Biochemist: How does a nanobody grip helices where a few hydrophobic side chains lie among glutamines and charged residues that water already solvates well? That is the problem at this site on the bacterial chaperone Skp.

Target: MRHFLKVTLLAIILSAGSSTFAQTLKFGHIDSNKLLSIMPEKEQAQKQIQAAAAEYDAQIKAMREEYQTLVNSYVEKRETLSEAVRNNKEVEIQDLQNRMQQFDGFAQQELQKKQNELLKPIFDKASAAIKAVGAENGFIYVFDISTGVILFNSNNSVDVMPLVKTKLGIK

Starting nanobody: QLQLVESGGGLVQAGGSMRLSCAASGSIRFFAMGWHRQAPGKQRELVAAIRSGETKYDDSVKGRFTISRDNTKNTVYLQMNSLKVEDTAVYYCARLFAFPGFVDYWGQGTQVTVSS

The two are predicted to dock like this:
């Protein structure tokens, strides 16, 4: 009697333990390009970047117009100028051409720096929000579907865009 | 905001040529610009990039494709010659992020279909 009760109780415990369920793996996905496109910080950053680009473009345009004026004037008057004046004018034209090349290189570097300073924190913020949503909601993976590497996601994969928008305060 | 609008896509026979255009709503002069393509079921891949005067090409398109720009028109071009069926894809214009090389603006894309 005692031996059968112990065996029966152990069989019940083993039966309850044998009902161990297969864990349902929780996967999510997000279009990171879509997320970035709706972040308000990106609009403000891009306004600043475009304003700087327009200012530098106007400056190079002004320098090009000055160069063209100098060249046209020199070509028109060259035959009437002394050798000393010709040499001085040719140096002036070359100096302007060099300054234009230097400014173009400077502007390119400054805009690359501005892109990195203003846009990288936005990418980092988006990435951190996706990671936080993933961790807080028990996801195994959250896949970025914007790159085309993910060929298929079923209806069982959770689009985390609404959760990420809430985390970021985007309506 | 900066918009990139592609045009010039369509149907072309293998061995043919096509020119894609990308009109930008703002200055592109000082930025790296690129063309990417995505075939069905494939990863989006960089096809060609241009910065200042330097160009880079994917090996599959070298000698056949030429990227160029007209900064006064804020326009980037992709001249595609000797087209192959494998070039069939949606082609996207992009403004490239200087570091670490990500894209900061995408166009809507234009379909290129190469028939045999």
């Amino acid at each position: 009697m005692r031996h059968f009760l112990k065996v029966t109780l152990l069989a019940i415990i083993l039966s309850a333990g044998s009902s161990t369920f297969a864990q349902t793996l929780k996967f999510g996905h997000i279009d990171s390009n879509k997320l970035l496109s709706i972040m308000p910080e990106k609009e403000q950053a891009q306004k600043q970047i475009q304003a700087a680009a327009a200012e530098y473009d106007a400056q190079i345009k002004a320098m090009r117009e000055e160069y063209q004026t100098l060249v046209n004037s020199y070509v028109e008057k060259r035959e009437t100028l002394s050798e000393a004046v010709r040499n001085n004018k040719e140096v002036e034209i070359q100096d302007l051409q060099n300054r234009m090349q230097q400014f173009d290189g400077f502007a390119q570097q400054e805009l690359q720096k501005k892109q990195n300073e203003l846009l990288k924190p936005i990418f980092d913020k988006a990435s951190a929000a996706i990671k936080a949503v993933g961790a807080e909601n028990g996801f195994i993976y959250v896949f970025d579907i914007s790159t085309g590497v993910i060929l298929f996601n079923s209806n069982n994969s959770v689009d985390v865009m609404p959760l990420v928008k809430t985390k970021l305060g985007i309506k | 905001q900066l918009q990139l609008v592609e045009s010039g896509g369509g149907l072309v026979q293998a061995g043919g040529s096509m020119r894609l255009s990308c009109a930008a709503s703002g200055s592109i002069r000082f930025f790296a610009m690129g063309w990417h393509r995505q075939a069905p079921g494939k990863q989006r891949e960089l096809v060609a990039a241009i910065r200042s005067g330097e160009t880079k090409y994917d090996d599959s398109v070298k000698g056949r494709f030429t990227i160029s720009r007209d900064n006064t028109k804020n326009t980037v071009y992709l001249q595609m010659n000797s087209l192959k069926v494998e070039d069939t894809a949606v082609y996207y214009c992009a403004r490239l992020f200087a570091f670490p090389g990500f894209v900061d603006y995408w166009g809507q894309g234009t379909q290129v279909t190469v028939s045999s």

Structural biologist: Every structure and effect here comes from a predictive model, with no binding measurements behind it. Numbering is sequential along each chain, without an antibody scheme. Each variant is built on and compared with the best design so far, the reference.

Biochemist: What does p.Ala98Thr do in CDR3?

Structural biologist: Predicted binding is unchanged. Alanine rests against Skp's Gln112, while threonine only grazes Skp's Asn116, so its hydroxyl apparently adds little. The start remains the reference.

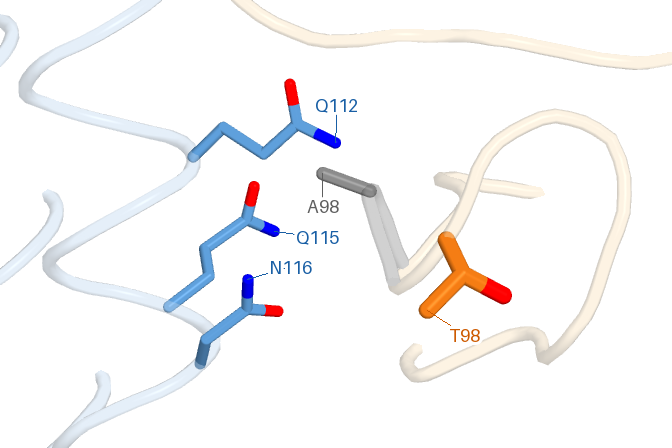
p.Ala98Thr, with the old side chain gray, the new one orange, and Skp's Gln112, Gln115 and Asn116 blue. Throughout, dashed lines are the polar contacts of just the one model drawn; the text goes by what most predictions agree on, which may be fewer bonds.

Biochemist: And p.Phe97Leu, next door?

Structural biologist: It outperforms the start in silico and becomes the reference. Leucine keeps Skp's Gln115 and Leu119 but gives up its Asn116, Lys120 and Phe123. The nanobody shifts, its Ala98 backbone hydrogen-bonding to Gln115 and its Phe99 reaching Leu119, though some other contacts go. The smaller side chain may allow better seating.

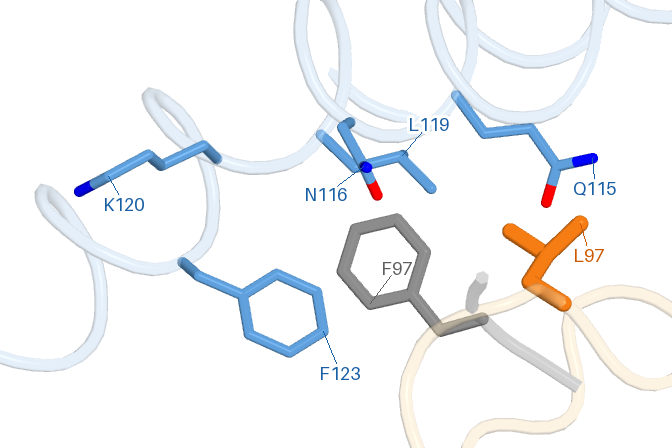
p.Phe97Leu with Skp's Gln115, Asn116, Leu119, Lys120 and Phe123.

Biochemist: What about p.Ala32Arg in CDR1?

Structural biologist: It is predicted to be tolerated, but is not kept. Neither residue makes a lasting contact with Skp, which probably explains the indifference.

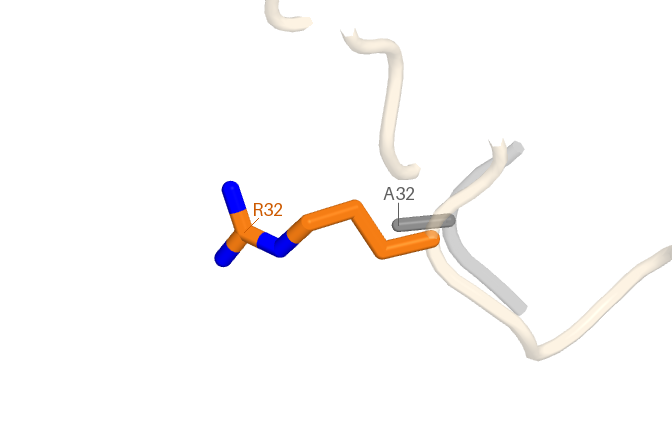
p.Ala32Arg, with no Skp residue close enough to draw.

Biochemist: How does p.Ser27Tyr fare in the same loop?

Structural biologist: It matches the reference in silico, so serine stays. Serine hydrogen-bonds to Skp's Asp57 and, through the backbone, its Gln50. Tyrosine instead lies against Skp's Ala54 and Asp57, perhaps an even trade of polar bonds for packing.

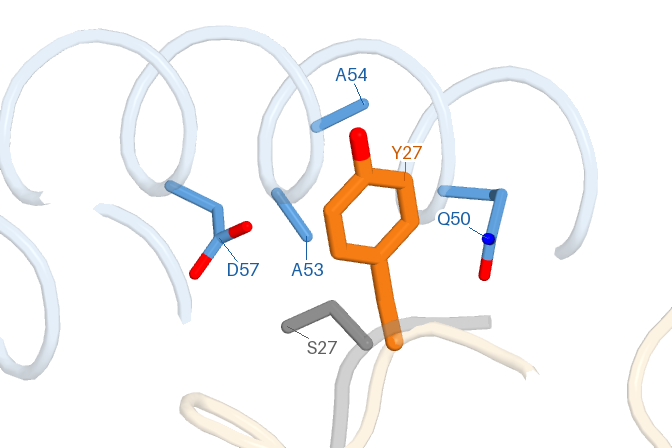
p.Ser27Tyr with Skp's Gln50, Ala53, Ala54 and Asp57.

Biochemist: And p.Leu96Phe in CDR3?

Structural biologist: Predicted binding is improved, making this the reference. Neither side chain steadily touches Skp, so the effect may be indirect, through loop shape. The nanobody's Phe30 gains Skp's Ile60, and its Leu97 gains Skp's Lys42 and Gln46, while its Ala98 and Phe99 lose contacts.

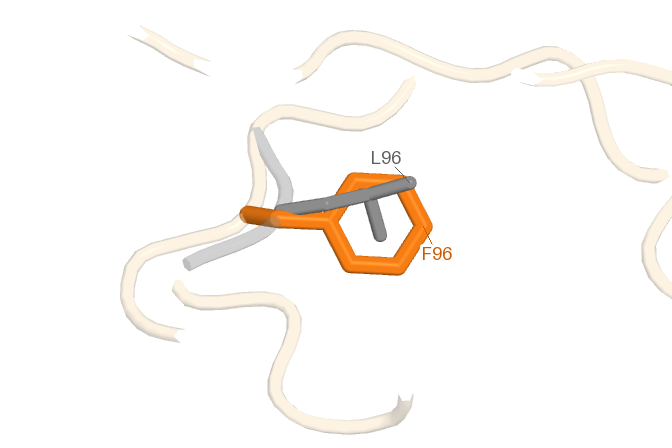
p.Leu96Phe, with no Skp residue near enough to show.

Biochemist: What happens with p.Ser52Gly in CDR2?

Structural biologist: It is expected neither to help nor to hurt, and the reference stands. Both residues merely brush Skp's Gln108, so the hydroxyl seems dispensable.

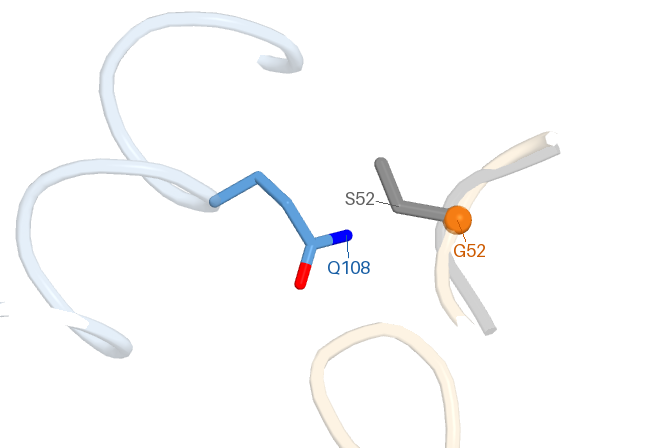
p.Ser52Gly with Skp's Gln108.

Biochemist: What of p.Asp104Glu in the nanobody's CDR3?

Structural biologist: It underperforms in silico and is dropped. Aspartate hydrogen-bonds to Skp's Gln46, and glutamate reaches its Gln50 too. However, the nanobody's Arg95 loses its own bond to Gln50, and CDR1 loses packing against Skp's Asp57. The longer side chain may displace a useful partner.

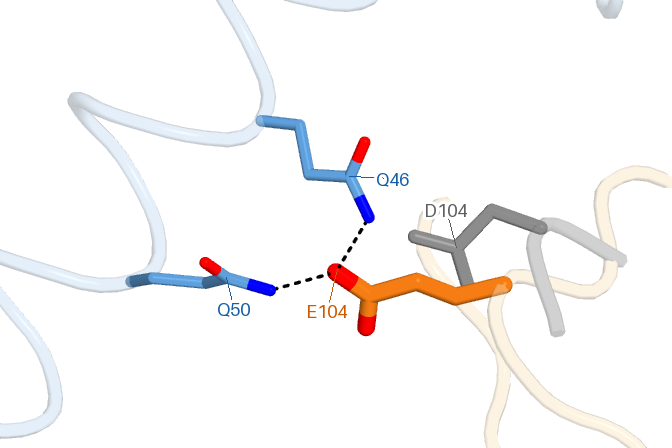
p.Asp104Glu with Skp's Gln46 and Gln50.

Biochemist: Suppose p.Arg29Asp in CDR1 comes with p.Phe102Asp and p.Tyr105Lys in CDR3?

Structural biologist: The combination is predicted to be severely damaging and is discarded. The model finds no reliable placement for it. In the reference, Arg29 forms a salt bridge with Skp's Asp57, Phe102 lies against Skp's Leu36, Ser37, Lys42 and Phe123, and Tyr105 hydrogen-bonds to Skp's Gln46. Charge repulsion and lost aromatic packing are plausible causes, but no single change can be blamed.

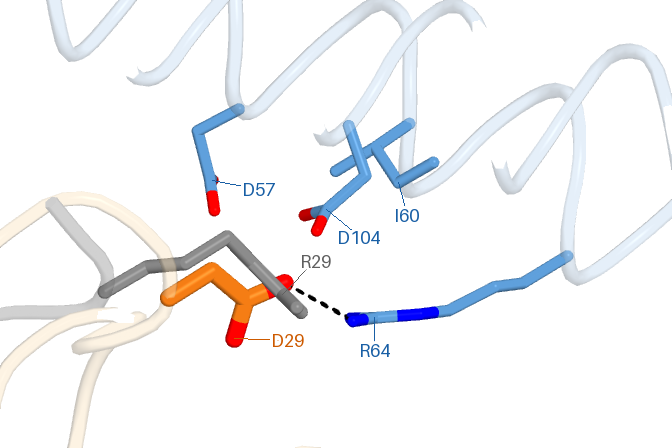
p.Arg29Asp with Skp's Asp57, Ile60, Arg64 and Asp104.

Biochemist: And p.Arg29Ser alone?

Structural biologist: Predicted binding holds level, and the reference keeps arginine. Serine replaces the salt bridge to Skp's Asp57 with a hydrogen bond. Arginine also touches Skp's Ile60 but sits near its positive Arg64, which may offset the attraction.

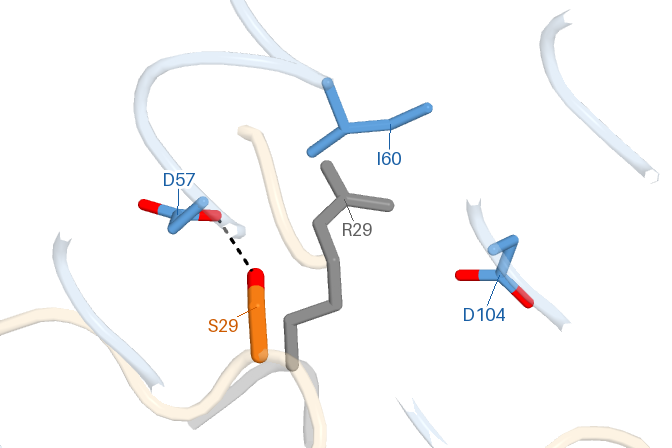
p.Arg29Ser with Skp's Asp57, Ile60 and Asp104.

Biochemist: How about p.Tyr105Arg in CDR3?

Structural biologist: That is expected to hurt, so tyrosine stays. It both packs against and hydrogen-bonds to Skp's Gln46, whereas arginine finds no steady partner. A flexible cation seems a poor substitute for the ring.

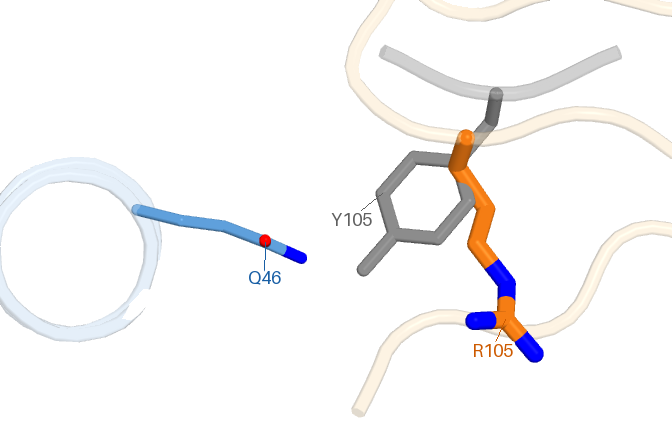
p.Tyr105Arg with Skp's Gln46.

Biochemist: What does p.Phe31Lys do in CDR1?

Structural biologist: Predicted binding is greatly reduced, and the change is dropped. Phenylalanine covers Skp's Ile49 and Ala53, while the lysine variant cannot be placed with confidence. Burying a charge on that nonpolar patch is probably costly.

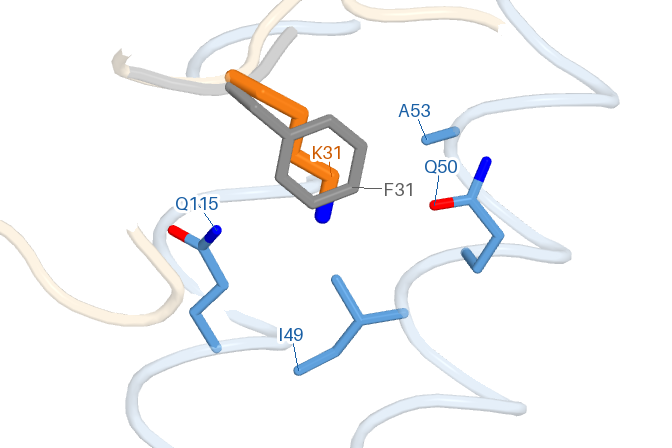
p.Phe31Lys laid onto the earlier design's pose, with Skp's Ile49, Gln50, Ala53 and Gln115.

Biochemist: And p.Phe30Trp in CDR1, together with p.Asp104Gln and p.Tyr105Asn in CDR3?

Structural biologist: This variant underperforms in silico and is set aside. Tryptophan occupies much of phenylalanine's site and hydrogen-bonds to Skp's Asp57, which loses its salt bridge to the nanobody's Arg29. Glutamine touches Skp's Gln46 without aspartate's hydrogen bond, and asparagine loses tyrosine's hold there. Their separate effects are unresolved.

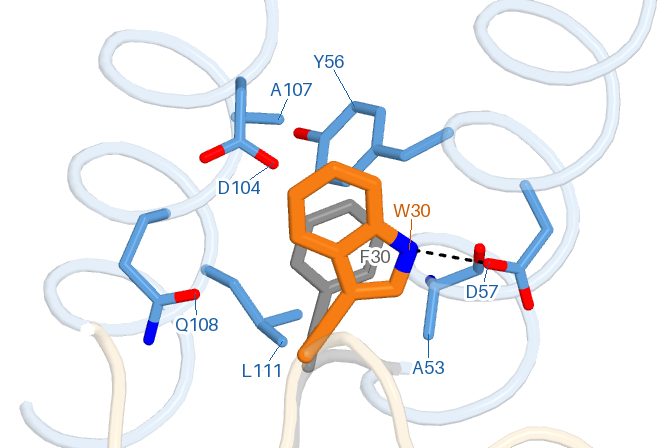
p.Phe30Trp with Skp's Ala53, Tyr56, Asp57, Asp104, Ala107, Gln108 and Leu111.

Biochemist: What about p.Phe30Thr by itself?

Structural biologist: It is expected to hurt badly, so phenylalanine remains. The ring nestles among Skp's Ala53, Tyr56, Asp57, Ile60, Ala107, Gln108 and Leu111. Threonine reaches only Leu111, presumably leaving this largely hydrophobic pocket underfilled.

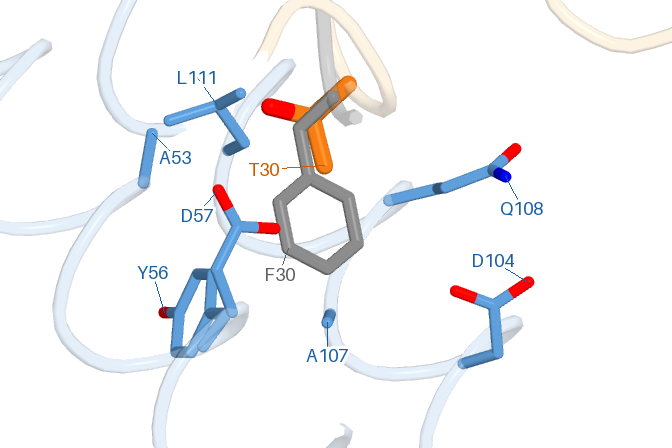
p.Phe30Thr with Skp's Ala53, Tyr56, Asp57, Asp104, Ala107, Gln108 and Leu111.

Biochemist: And p.Asp104Leu in the nanobody's CDR3?

Structural biologist: Predicted binding is sharply reduced, and aspartate stays. No dependable bound arrangement emerges. Leucine's side chain cannot hydrogen-bond to Skp's Gln46. Taken with the glutamate and glutamine variants, this suggests that both polarity and short reach matter.

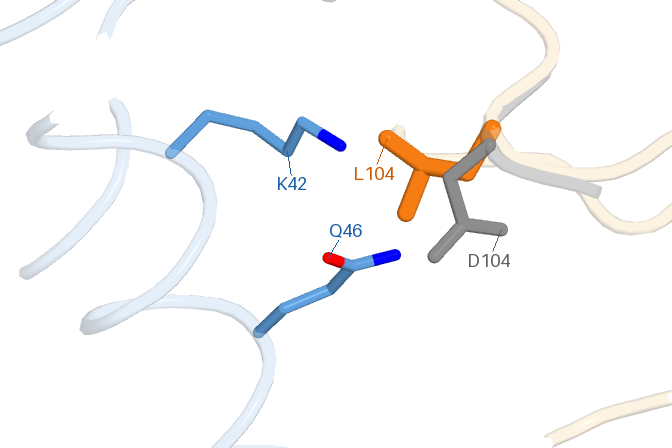
p.Asp104Leu laid onto the earlier design's pose, with Skp's Lys42 and Gln46.

Biochemist: What comes of p.Ala32Arg in CDR1 with p.Ala98Gly and p.Val103Ile in CDR3?

Structural biologist: Together they are predicted to be advantageous, and all are kept. Arg32 still has no steady partner, and Ile103 just grazes Skp's Ser37, where valine makes no lasting contact. Alanine at 98 only skims Skp's Leu119 and Phe123, but glycine makes a backbone hydrogen bond to Skp's Gln115. The nanobody's Leu97 loses its bond there, while its Phe99 settles against Skp's Gln112 and Gln115. Glycine's flexibility may help, but only p.Ala32Arg appears alone, with no gain on an earlier reference, so the credit belongs to the set.

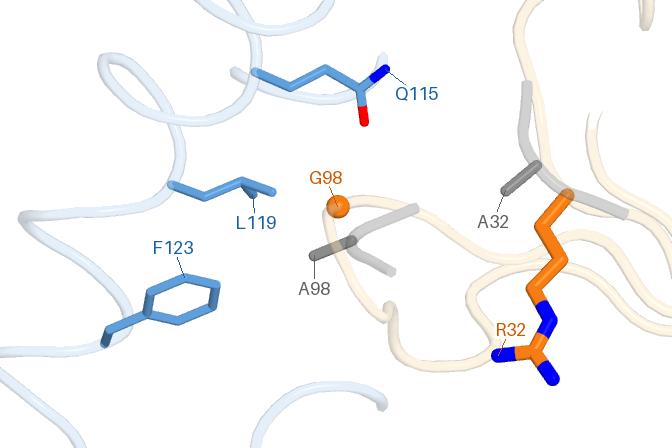
p.Ala98Gly and p.Ala32Arg with Skp's Gln115, Leu119 and Phe123.

Biochemist: Which design is best overall?

Structural biologist: That last variant, which far outperforms the start in silico and has a confidently predicted interface. It carries p.Ala32Arg, p.Leu96Phe, p.Phe97Leu, p.Ala98Gly and p.Val103Ile.

Final nanobody: QLQLVESGGGLVQAGGSMRLSCAASGSIRFFRMGWHRQAPGKQRELVAAIRSGETKYDDSVKGRFTISRDNTKNTVYLQMNSLKVEDTAVYYCARFLGFPGFIDYWGQGTQVTVSS

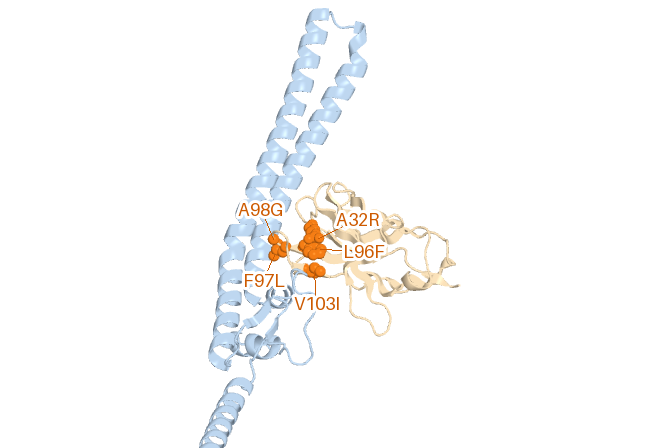
The final complex, with Skp pale blue, the nanobody pale orange, and side chains that differ from the start as orange spheres.

Biochemist: So what does Skp want from a binder?

Structural biologist: The predictions favor aromatic anchors in CDR1: Phe30 in the pocket around Skp's Tyr56 and Leu111, and Phe31 over Skp's Ile49 and Ala53. In CDR3, they favor the short, polar Asp104 and the Tyr105 ring against Skp's Gln46, along with leucine at 97 and phenylalanine at 96, which may shape the loop. The nanobody's Phe102 on Skp's Leu36 and Phe123, and its Gly98 beside Skp's Gln115, also look useful, though their evidence comes from combined changes.

Binder positions 27, 29, 32 and 52 each tolerate the single substitution examined. The predictions argue against shrinking the ring at 30, putting a charge at 31, making 104 longer or hydrophobic, and trading the ring at 105 for a cation.